Student: The target is a VOC family protein from a Paracoccaceae bacterium: MTENFKPQPGQICWNELNASDLEAAKKFYSEVMGWTSQDMPDYQYTLFLNDGVPVAGYMDIAFIADGDQIPPNWFVYLTVANMDEALAKVNSNGGAVMKEPFHVDNMGTIAIVVDAAKAVVGLVEPD

The starting nanobody, numbered sequentially, is: QVQLQESGGGLVQPGGSLRLSCAASGTKYGLSFMGWYRQAPGKERELVASILMFRGNIYAESVEGRFTISRDNVKNTLYLQMNSLKPEDTAMYYCRDLVSESWGQGTQVTVSS

Modelled complex:
Amino acid sequence: MTENFKPQPGQICWNELNASDLEAAKKFYSEVMGWTSQDMPDYQYTLFLNDGVPVAGYMDIAFIADGDQIPPNWFVYLTVANMDEALAKVNSNGGAVMKEPFHVDNMGTIAIVVDAAKAVVGLVEPD
Amino acid sequence: QVQLQESGGGLVQPGGSLRLSCAASGTKYGLSFMGWYRQAPGKERELVASILMFRGNIYAESVEGRFTISRDNVKNTLYLQMNSLKPEDTAMYYCRDLVSESWGQGTQVTVSS
């Protein structure tokens, strides 16, 4: 049976570091975590790998809207079973939708929300 | 350990279509980080299309709107649908696992003018 990475609703499915100094990040996580990296320049993106397995992405914070106003951060994507239902719960539980749902090929439907504790987080309904 | 086997190449007239397949095994994240590359005689290998699970699909400008990359995770097979083929698309086409940087053997596509 071919192994597939398919996170279940309620799990984190991906992590991204948003920052402005890729080489410093590579050196830091290489020393601290033993990670290696693999640049994907056509995507303006870098993968971090642990023992050859992708564990996180890196994106230049300049590519995020208002990125000059956001400190460097780790950003997570949480898996939901149904986007419409999740967003209704976000709204009724003290959160807010920051970016309305959009589709990313080979990943699913994504929305960006602010939770009740004021943290920004991604929600993903896998395809 | 990663094994990639392309198929579906051949001879086609300009304006025709072909669908390339790449049967994969041993990839660490299934087909989440895959690409199609091509190499014409006397040229360097170039990216044609790729999939990055969290970033979507990318196409070379020269094939945008004509080629479509897709995957079947049950069959563990990557596809390249090539429409409106031009003589300039003549090349050896390679499947690549972007994580392991492994290559298939290639499948020849020839578009006769």

Tutor: All structures and outcomes here come from a structural model, so they are plausible predictions that no experiment has checked.

Student: What happens with leucine in place of the binder's Phe33?

Tutor: Phe33, in CDR1, rests against the target's Leu47 and Pro54. The mutant is predicted to bind worse than its parent, the starting design. It has no reliable pose, but leucine may cover this hydrophobic patch less well than a flat ring.

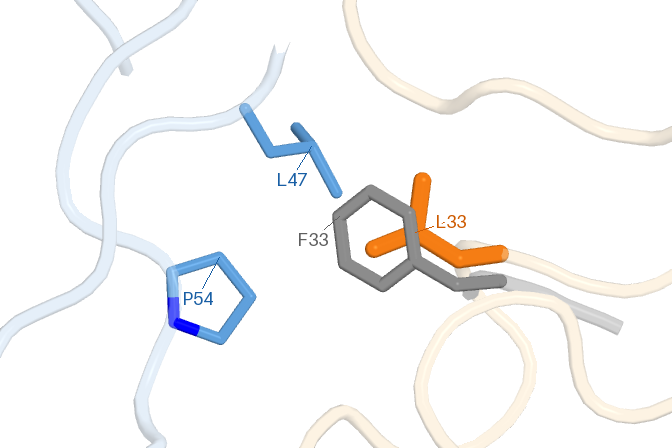
Leucine in place of Phe33 near Leu47 and Pro54, with the old side chain gray, the new one orange and target residues blue. Here and below, any dashes link polar atoms that lie close in one sampled model; the text follows the consensus of the predictions, so the two can differ.

Student: And leucine in place of Val99?

Tutor: This CDR3 valine also touches target Pro54. The swap is predicted to be tolerated, with no gain. Leucine keeps the same contact, so its extra carbon seems to add little. Valine stays.

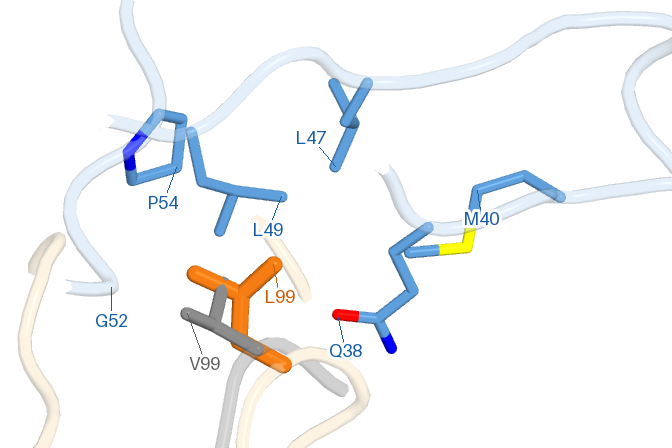
Leucine in place of Val99, near target Leu47, Leu49 and Pro54.

Student: How about isoleucine in place of Tyr29, serine in place of Phe33 and tryptophan in place of Leu98?

Tutor: Tyr29 contacts target Phe5, Val53 and Pro54, hydrogen bonding to the last one's backbone. Phe33 covers Leu47 and Pro54, and Leu98's backbone bonds to target Gln38. The modelled interaction gets weaker, and the pose is uncertain. Losing both CDR1 rings could explain it, though the swaps cannot be separated.

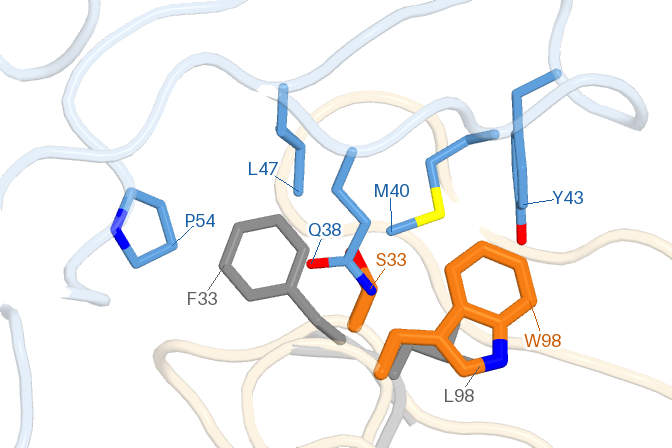
Tryptophan in place of Leu98 and serine in place of Phe33, overlaid on the parent's pose near target Gln38, Leu47 and Pro54.

Student: What about leucine in place of Tyr29, phenylalanine in place of Arg55 and lysine in place of Gly56?

Tutor: Tyr29 lies by target Pro54. In CDR2, Arg55 leans on target Tyr43 and Tyr45, and Gly56's backbone bonds to Tyr43. The combination is predicted to be damaging. With no dependable pose, no single swap can be blamed.

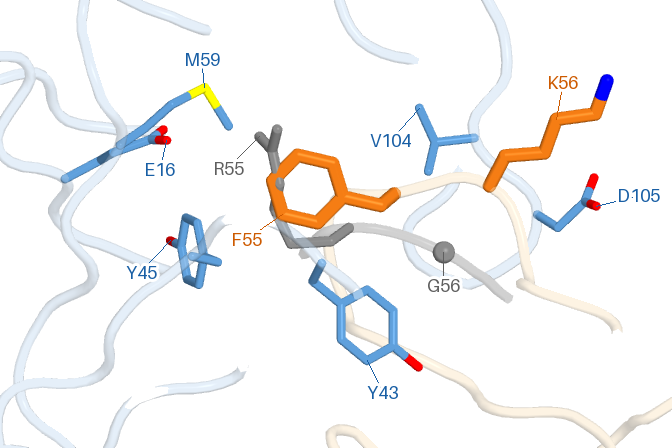
Phenylalanine in place of Arg55 and lysine in place of Gly56, near target Tyr43, Tyr45 and Asp105.

Student: Suppose the only swap is aspartate in place of Arg55?

Tutor: Arginine lies along those same target tyrosines. This mutant is predicted to bind worse and finds no convincing pose. Aspartate is probably too short to cover the rings, and its charge may be unwelcome near target Glu16.

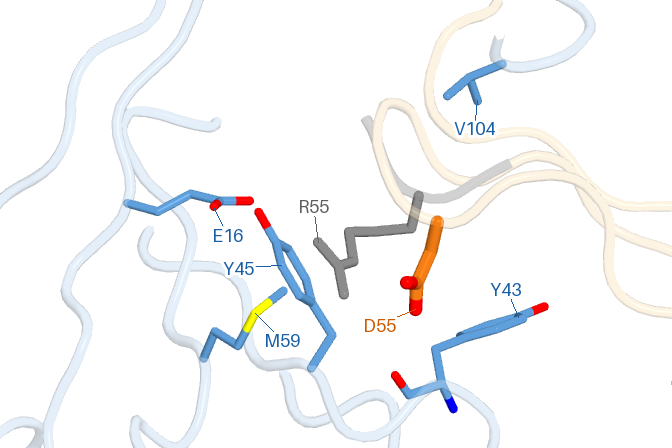
Aspartate in place of Arg55, near target Glu16, Tyr43 and Tyr45.

Student: What does lysine in place of Ser50 do?

Tutor: Ser50, in CDR2, hydrogen bonds to target Tyr43 through both backbone and side chain. The modelled interaction gets much weaker. No trustworthy pose emerges; a long, charged side chain probably cannot fit where the small hydroxyl sits.

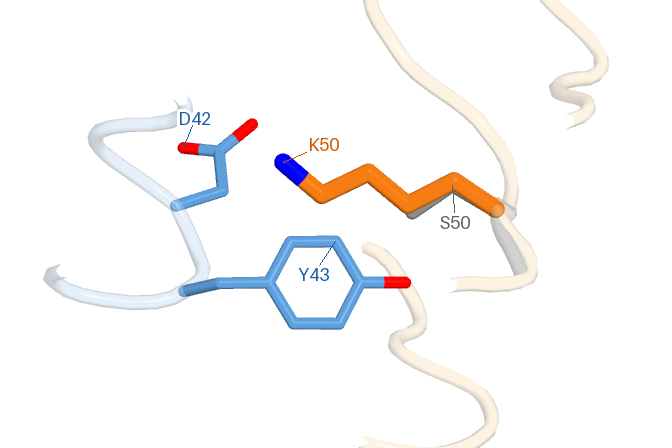
Lysine in place of Ser50, overlaid on the parent's pose near target Asp42 and Tyr43.

Student: And serine in place of Asn57?

Tutor: This CDR2 asparagine touches target Asp105 and hydrogen bonds to Asn106. The swap is predicted to be advantageous, and the mutant becomes the parent. Serine bonds to both residues, suggesting that a short hydroxyl suits this polar loop. Binder Tyr29 also gains a bond to target Cys13's backbone.

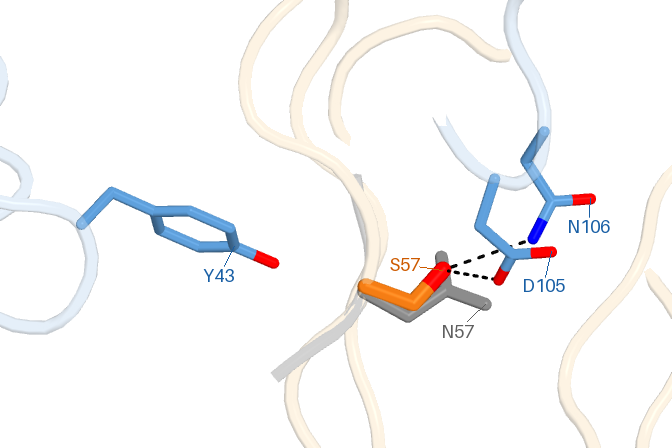
Serine in place of Asn57, near target Asp105 and Asn106.

Student: What of arginine in place of Lys28, isoleucine in place of Met53 and threonine in place of Ser100?

Tutor: Lys28 touches target Val53, binder Met53 touches target Trp14, and Ser100 has no lasting contact. The modelled interaction gets stronger, so all three are carried forward. Arg28 keeps Val53 and adds a salt bridge and a hydrogen bond with target Asp51. Ile53 meets target Met107, while Thr100 stays free. The salt bridge is a plausible contributor, but no mutant isolates it.

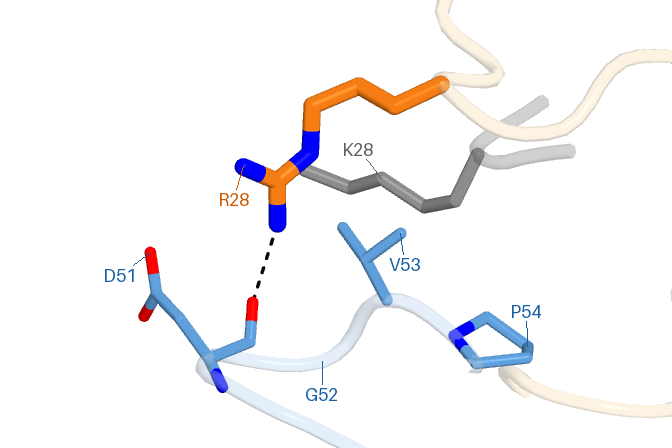
Arginine in place of Lys28, near target Asp51 and Val53.

Student: How does isoleucine in place of Phe54 fare?

Tutor: This CDR2 ring nestles among target Cys13, Trp14, Tyr77, Met107, Ile110 and Val124. Predicted binding is worse. Isoleucine misses Cys13 and Val124, and Arg28's salt bridge is lost. A side chain that branches next to the backbone may fit this hydrophobic pocket poorly.

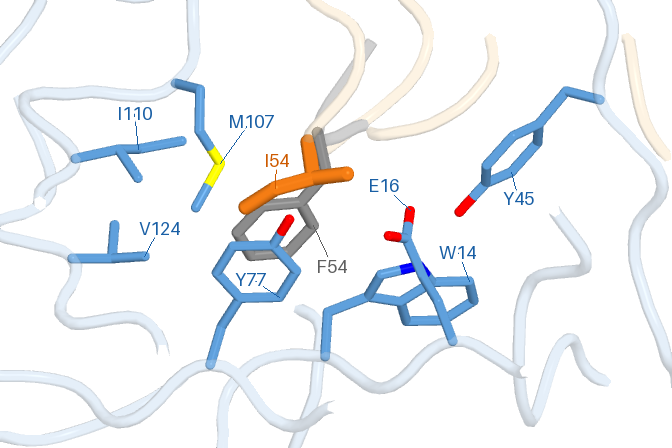
Isoleucine in place of Phe54, near target Trp14, Tyr77, Met107 and Val124.

Student: And phenylalanine in place of Tyr29?

Tutor: In this parent, Tyr29 sits against target Phe5 and Pro54. The swap is predicted to be severely damaging. Phenylalanine keeps only Pro54, while binder Ser32 and Phe33 lose Phe5 and Arg28 loses its salt bridge. The hydroxyl may help position CDR1, although it has no steady bond to the target in this parent.

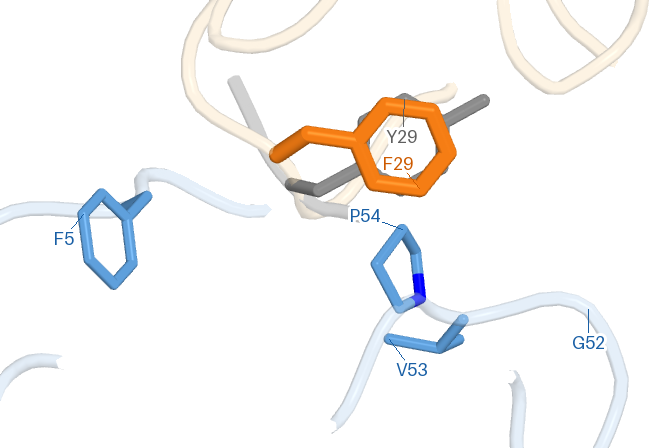
Phenylalanine in place of Tyr29, near target Phe5 and Pro54.

Student: What happens with glycine in place of Ser57?

Tutor: Ser57 hydrogen bonds to target Asp105 and Asn106. The mutant is predicted to bind far worse. Glycine holds neither, which suggests that the hydroxyl matters, beyond mere small size.

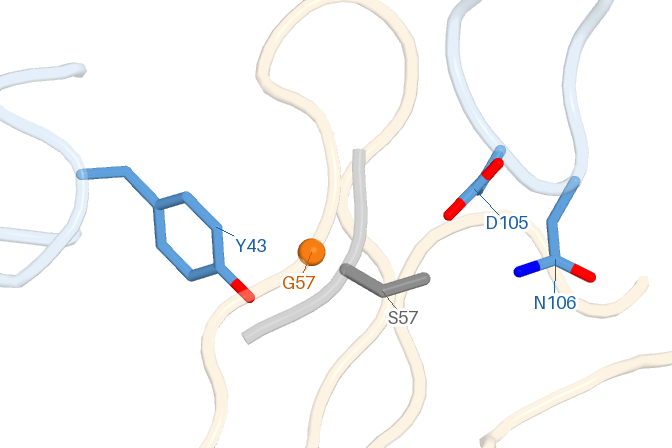
Glycine in place of Ser57, near target Asp105 and Asn106.

Student: How about glutamine in place of Ser32?

Tutor: Ser32, in CDR1, touches target Phe5. The modelled interaction is essentially unchanged, and serine stays. Glutamine makes no stable contact, and binder Tyr29 and Phe33 also lose Phe5, so those particular contacts appear dispensable.

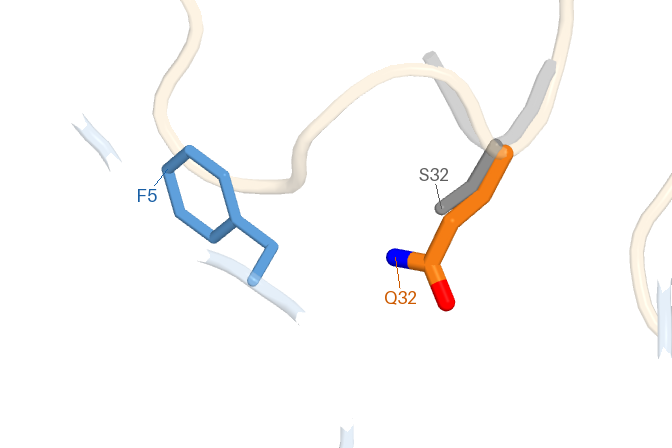
Glutamine in place of Ser32, near target Phe5.

Student: What about threonine in place of Ser32, glutamate in place of Arg55 and asparagine in place of Leu98?

Tutor: Ser32 meets target Phe5, Arg55 lies on Tyr43, Tyr45 and Met59, and Leu98's backbone bonds to Gln38. Together the swaps are predicted to be very damaging, leaving no reliable pose. An acid at position 55 is suspect, given the aspartate result, but the others may contribute.

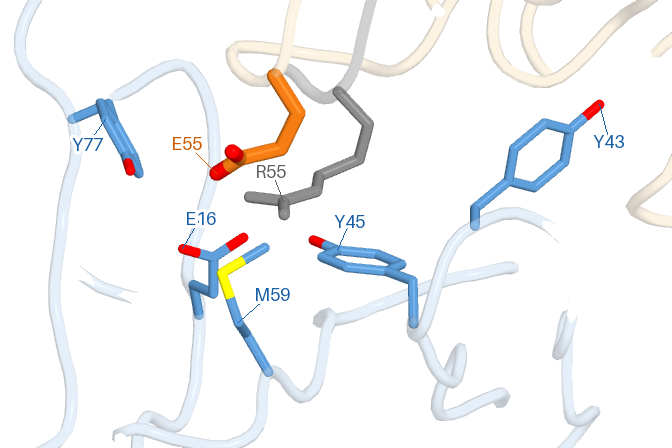
Glutamate in place of Arg55, near target Glu16, Tyr43, Tyr45 and Met59.

Student: And tyrosine in place of Ser32?

Tutor: The serine touches only target Phe5. This mutant is predicted to bind better and becomes the parent. Tyrosine reaches target Phe5, Pro7 and Met107, probably burying hydrophobic surface that serine and glutamine leave uncovered. Elsewhere, binder Ile53 shifts from Met107 to Trp14, and the bonds around target Tyr43 rearrange.

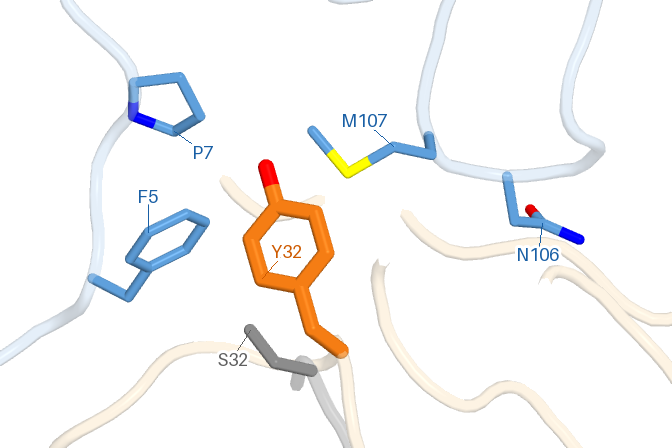
Tyrosine in place of Ser32, near target Phe5, Pro7 and Met107.

Student: What of arginine in place of Phe33, leucine in place of Ile51 and tyrosine in place of Leu98?

Tutor: Phe33 now covers target Trp14, Leu47 and Pro54. Ile51 touches target Asn106 and bonds through its backbone to Tyr43, as Leu98 does to Gln38. The modelled interaction gets far weaker, with no credible pose. A charge in Phe33's hydrophobic site could be costly, though it is not tested alone.

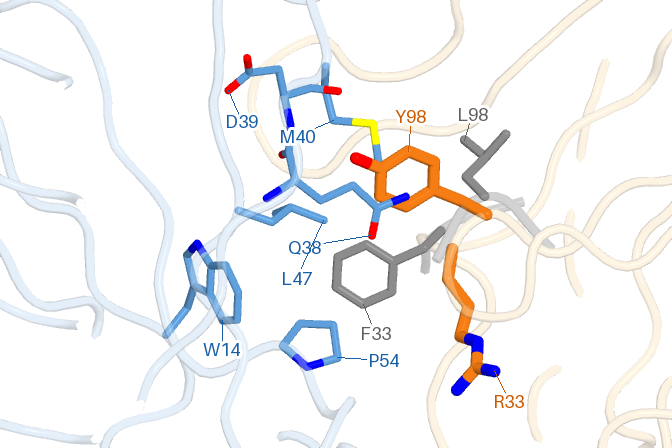
Arginine in place of Phe33 and tyrosine in place of Leu98, overlaid on the parent's pose near target Trp14, Gln38 and Leu47.

Student: How about valine in place of Tyr32, glutamate in place of Ser57 and histidine in place of Val99?

Tutor: Tyr32 spans target Phe5, Pro7 and Met107, Ser57 bonds to Asp105 and Asn106, and Val99 contacts Gln38 and Pro54. The mutant is predicted to bind much worse, and its pose is unresolved. Valine may lack tyrosine's reach and glutamate may repel Asp105, but their shares are unknown.

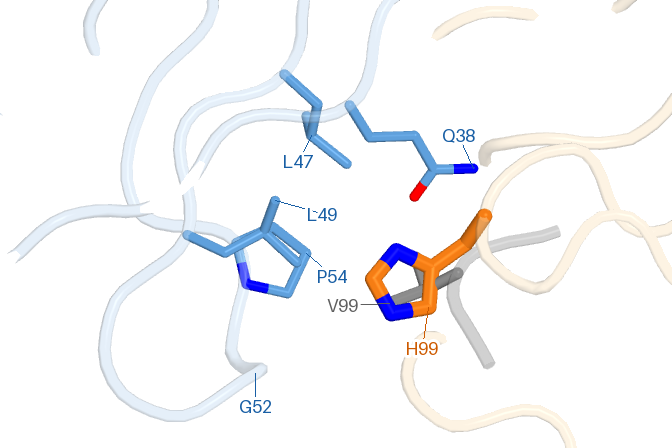
Histidine in place of Val99, near target Gln38, Leu49 and Pro54.

Student: And arginine in place of Gly56, threonine in place of Val99 and tyrosine in place of Glu101?

Tutor: Gly56 only grazes target Tyr43, Val104 and Asp105, and Glu101 grazes Gln38. Val99 touches Pro54 and bonds to Gln38 through its backbone. These swaps are predicted to be strongly damaging. Arg56 and Thr99 merely brush the target, Tyr101 makes no steady contact, and Arg28's salt bridge disappears. The set seems to loosen existing contacts, with no clear culprit.

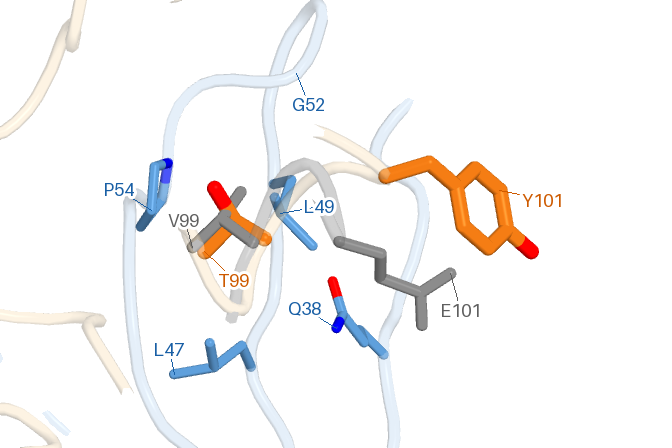
Threonine in place of Val99 and tyrosine in place of Glu101, near target Gln38, Leu49 and Pro54.

Student: What does threonine in place of Ser50 do?

Tutor: Ser50 still hydrogen bonds to target Tyr43 through backbone and side chain. The modelled interaction weakens sharply. Threonine touches the tyrosine without either bond, and Arg28 loses its links to target Asp51. As with lysine, added bulk appears to be the trouble, even a single methyl.

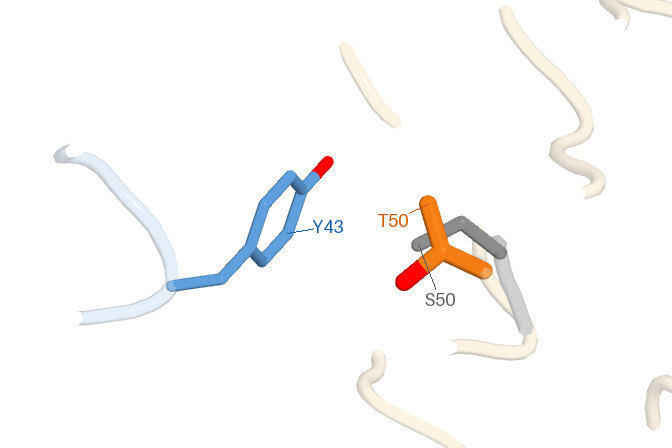
Threonine in place of Ser50, beside target Tyr43.

Student: And leucine in place of Phe54?

Tutor: Phe54 fills the target pocket running from Cys13 and Trp14 to Ile110 and Val124. The swap is predicted to be tolerated, without improvement, so phenylalanine stays. Leucine retains only Trp14, Tyr77 and Met107, so these contacts do not explain why it fares better than isoleucine did in an earlier parent. Branching farther from the backbone may help.

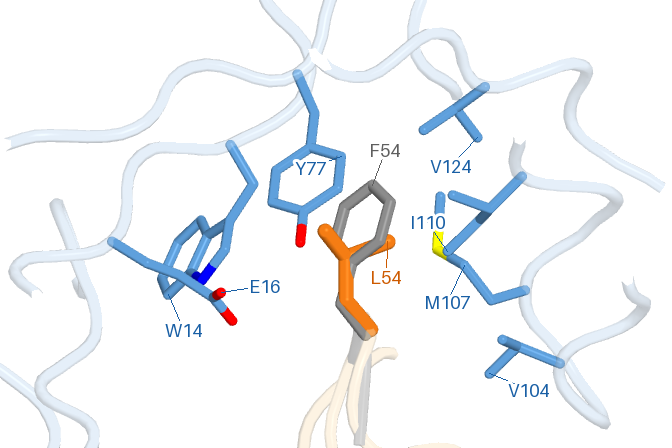
Leucine in place of Phe54, near target Trp14, Tyr77 and Met107.

Student: Which design comes out best?

Tutor: The one carrying Arg28, Tyr32, Ile53, Ser57 and Thr100. It has a confidently modelled interface and is predicted to bind far better than the starting design: QVQLQESGGGLVQPGGSLRLSCAASGTRYGLYFMGWYRQAPGKERELVASILIFRGSIYAESVEGRFTISRDNVKNTLYLQMNSLKPEDTAMYYCRDLVTESWGQGTQVTVSS

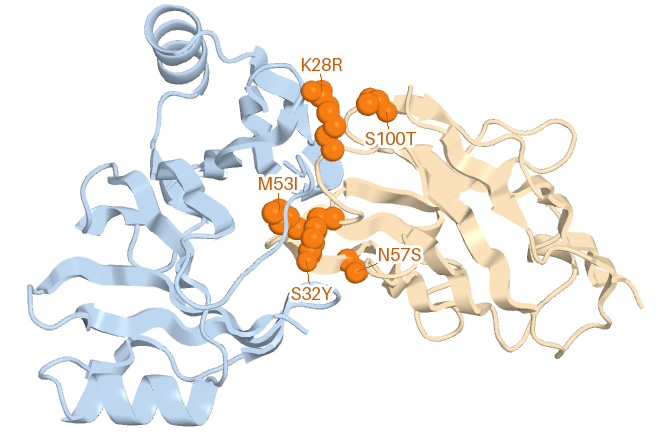
The final complex, with the target pale blue, the binder pale orange and side chains that differ from the start as orange spheres.

Student: So what does this target want from a binder?

Tutor: The predictions favor an interface carried mainly by CDR1 and CDR2. In CDR1, they favor aromatic rings on hydrophobic target surface: Tyr29, hydroxyl included, by Val53 and Pro54; Tyr32 on Phe5, Pro7 and Met107; and Phe33 on Trp14, Leu47 and Pro54. Arg28 pairs with target Asp51, though its benefit is seen only alongside other swaps.

In CDR2, they favor serine at 50 against target Tyr43, serine at 57 against Asp105 and Asn106, phenylalanine or leucine in the pocket at 54, and arginine at 55 along Tyr43 and Tyr45. CDR3 adds backbone bonds to target Gln38, with valine or leucine at 99 near Pro54.

They argue against extra bulk at 50, isoleucine at 54, an acid at 55, glycine at 57, and giving up either Tyr29's hydroxyl or Phe33's ring.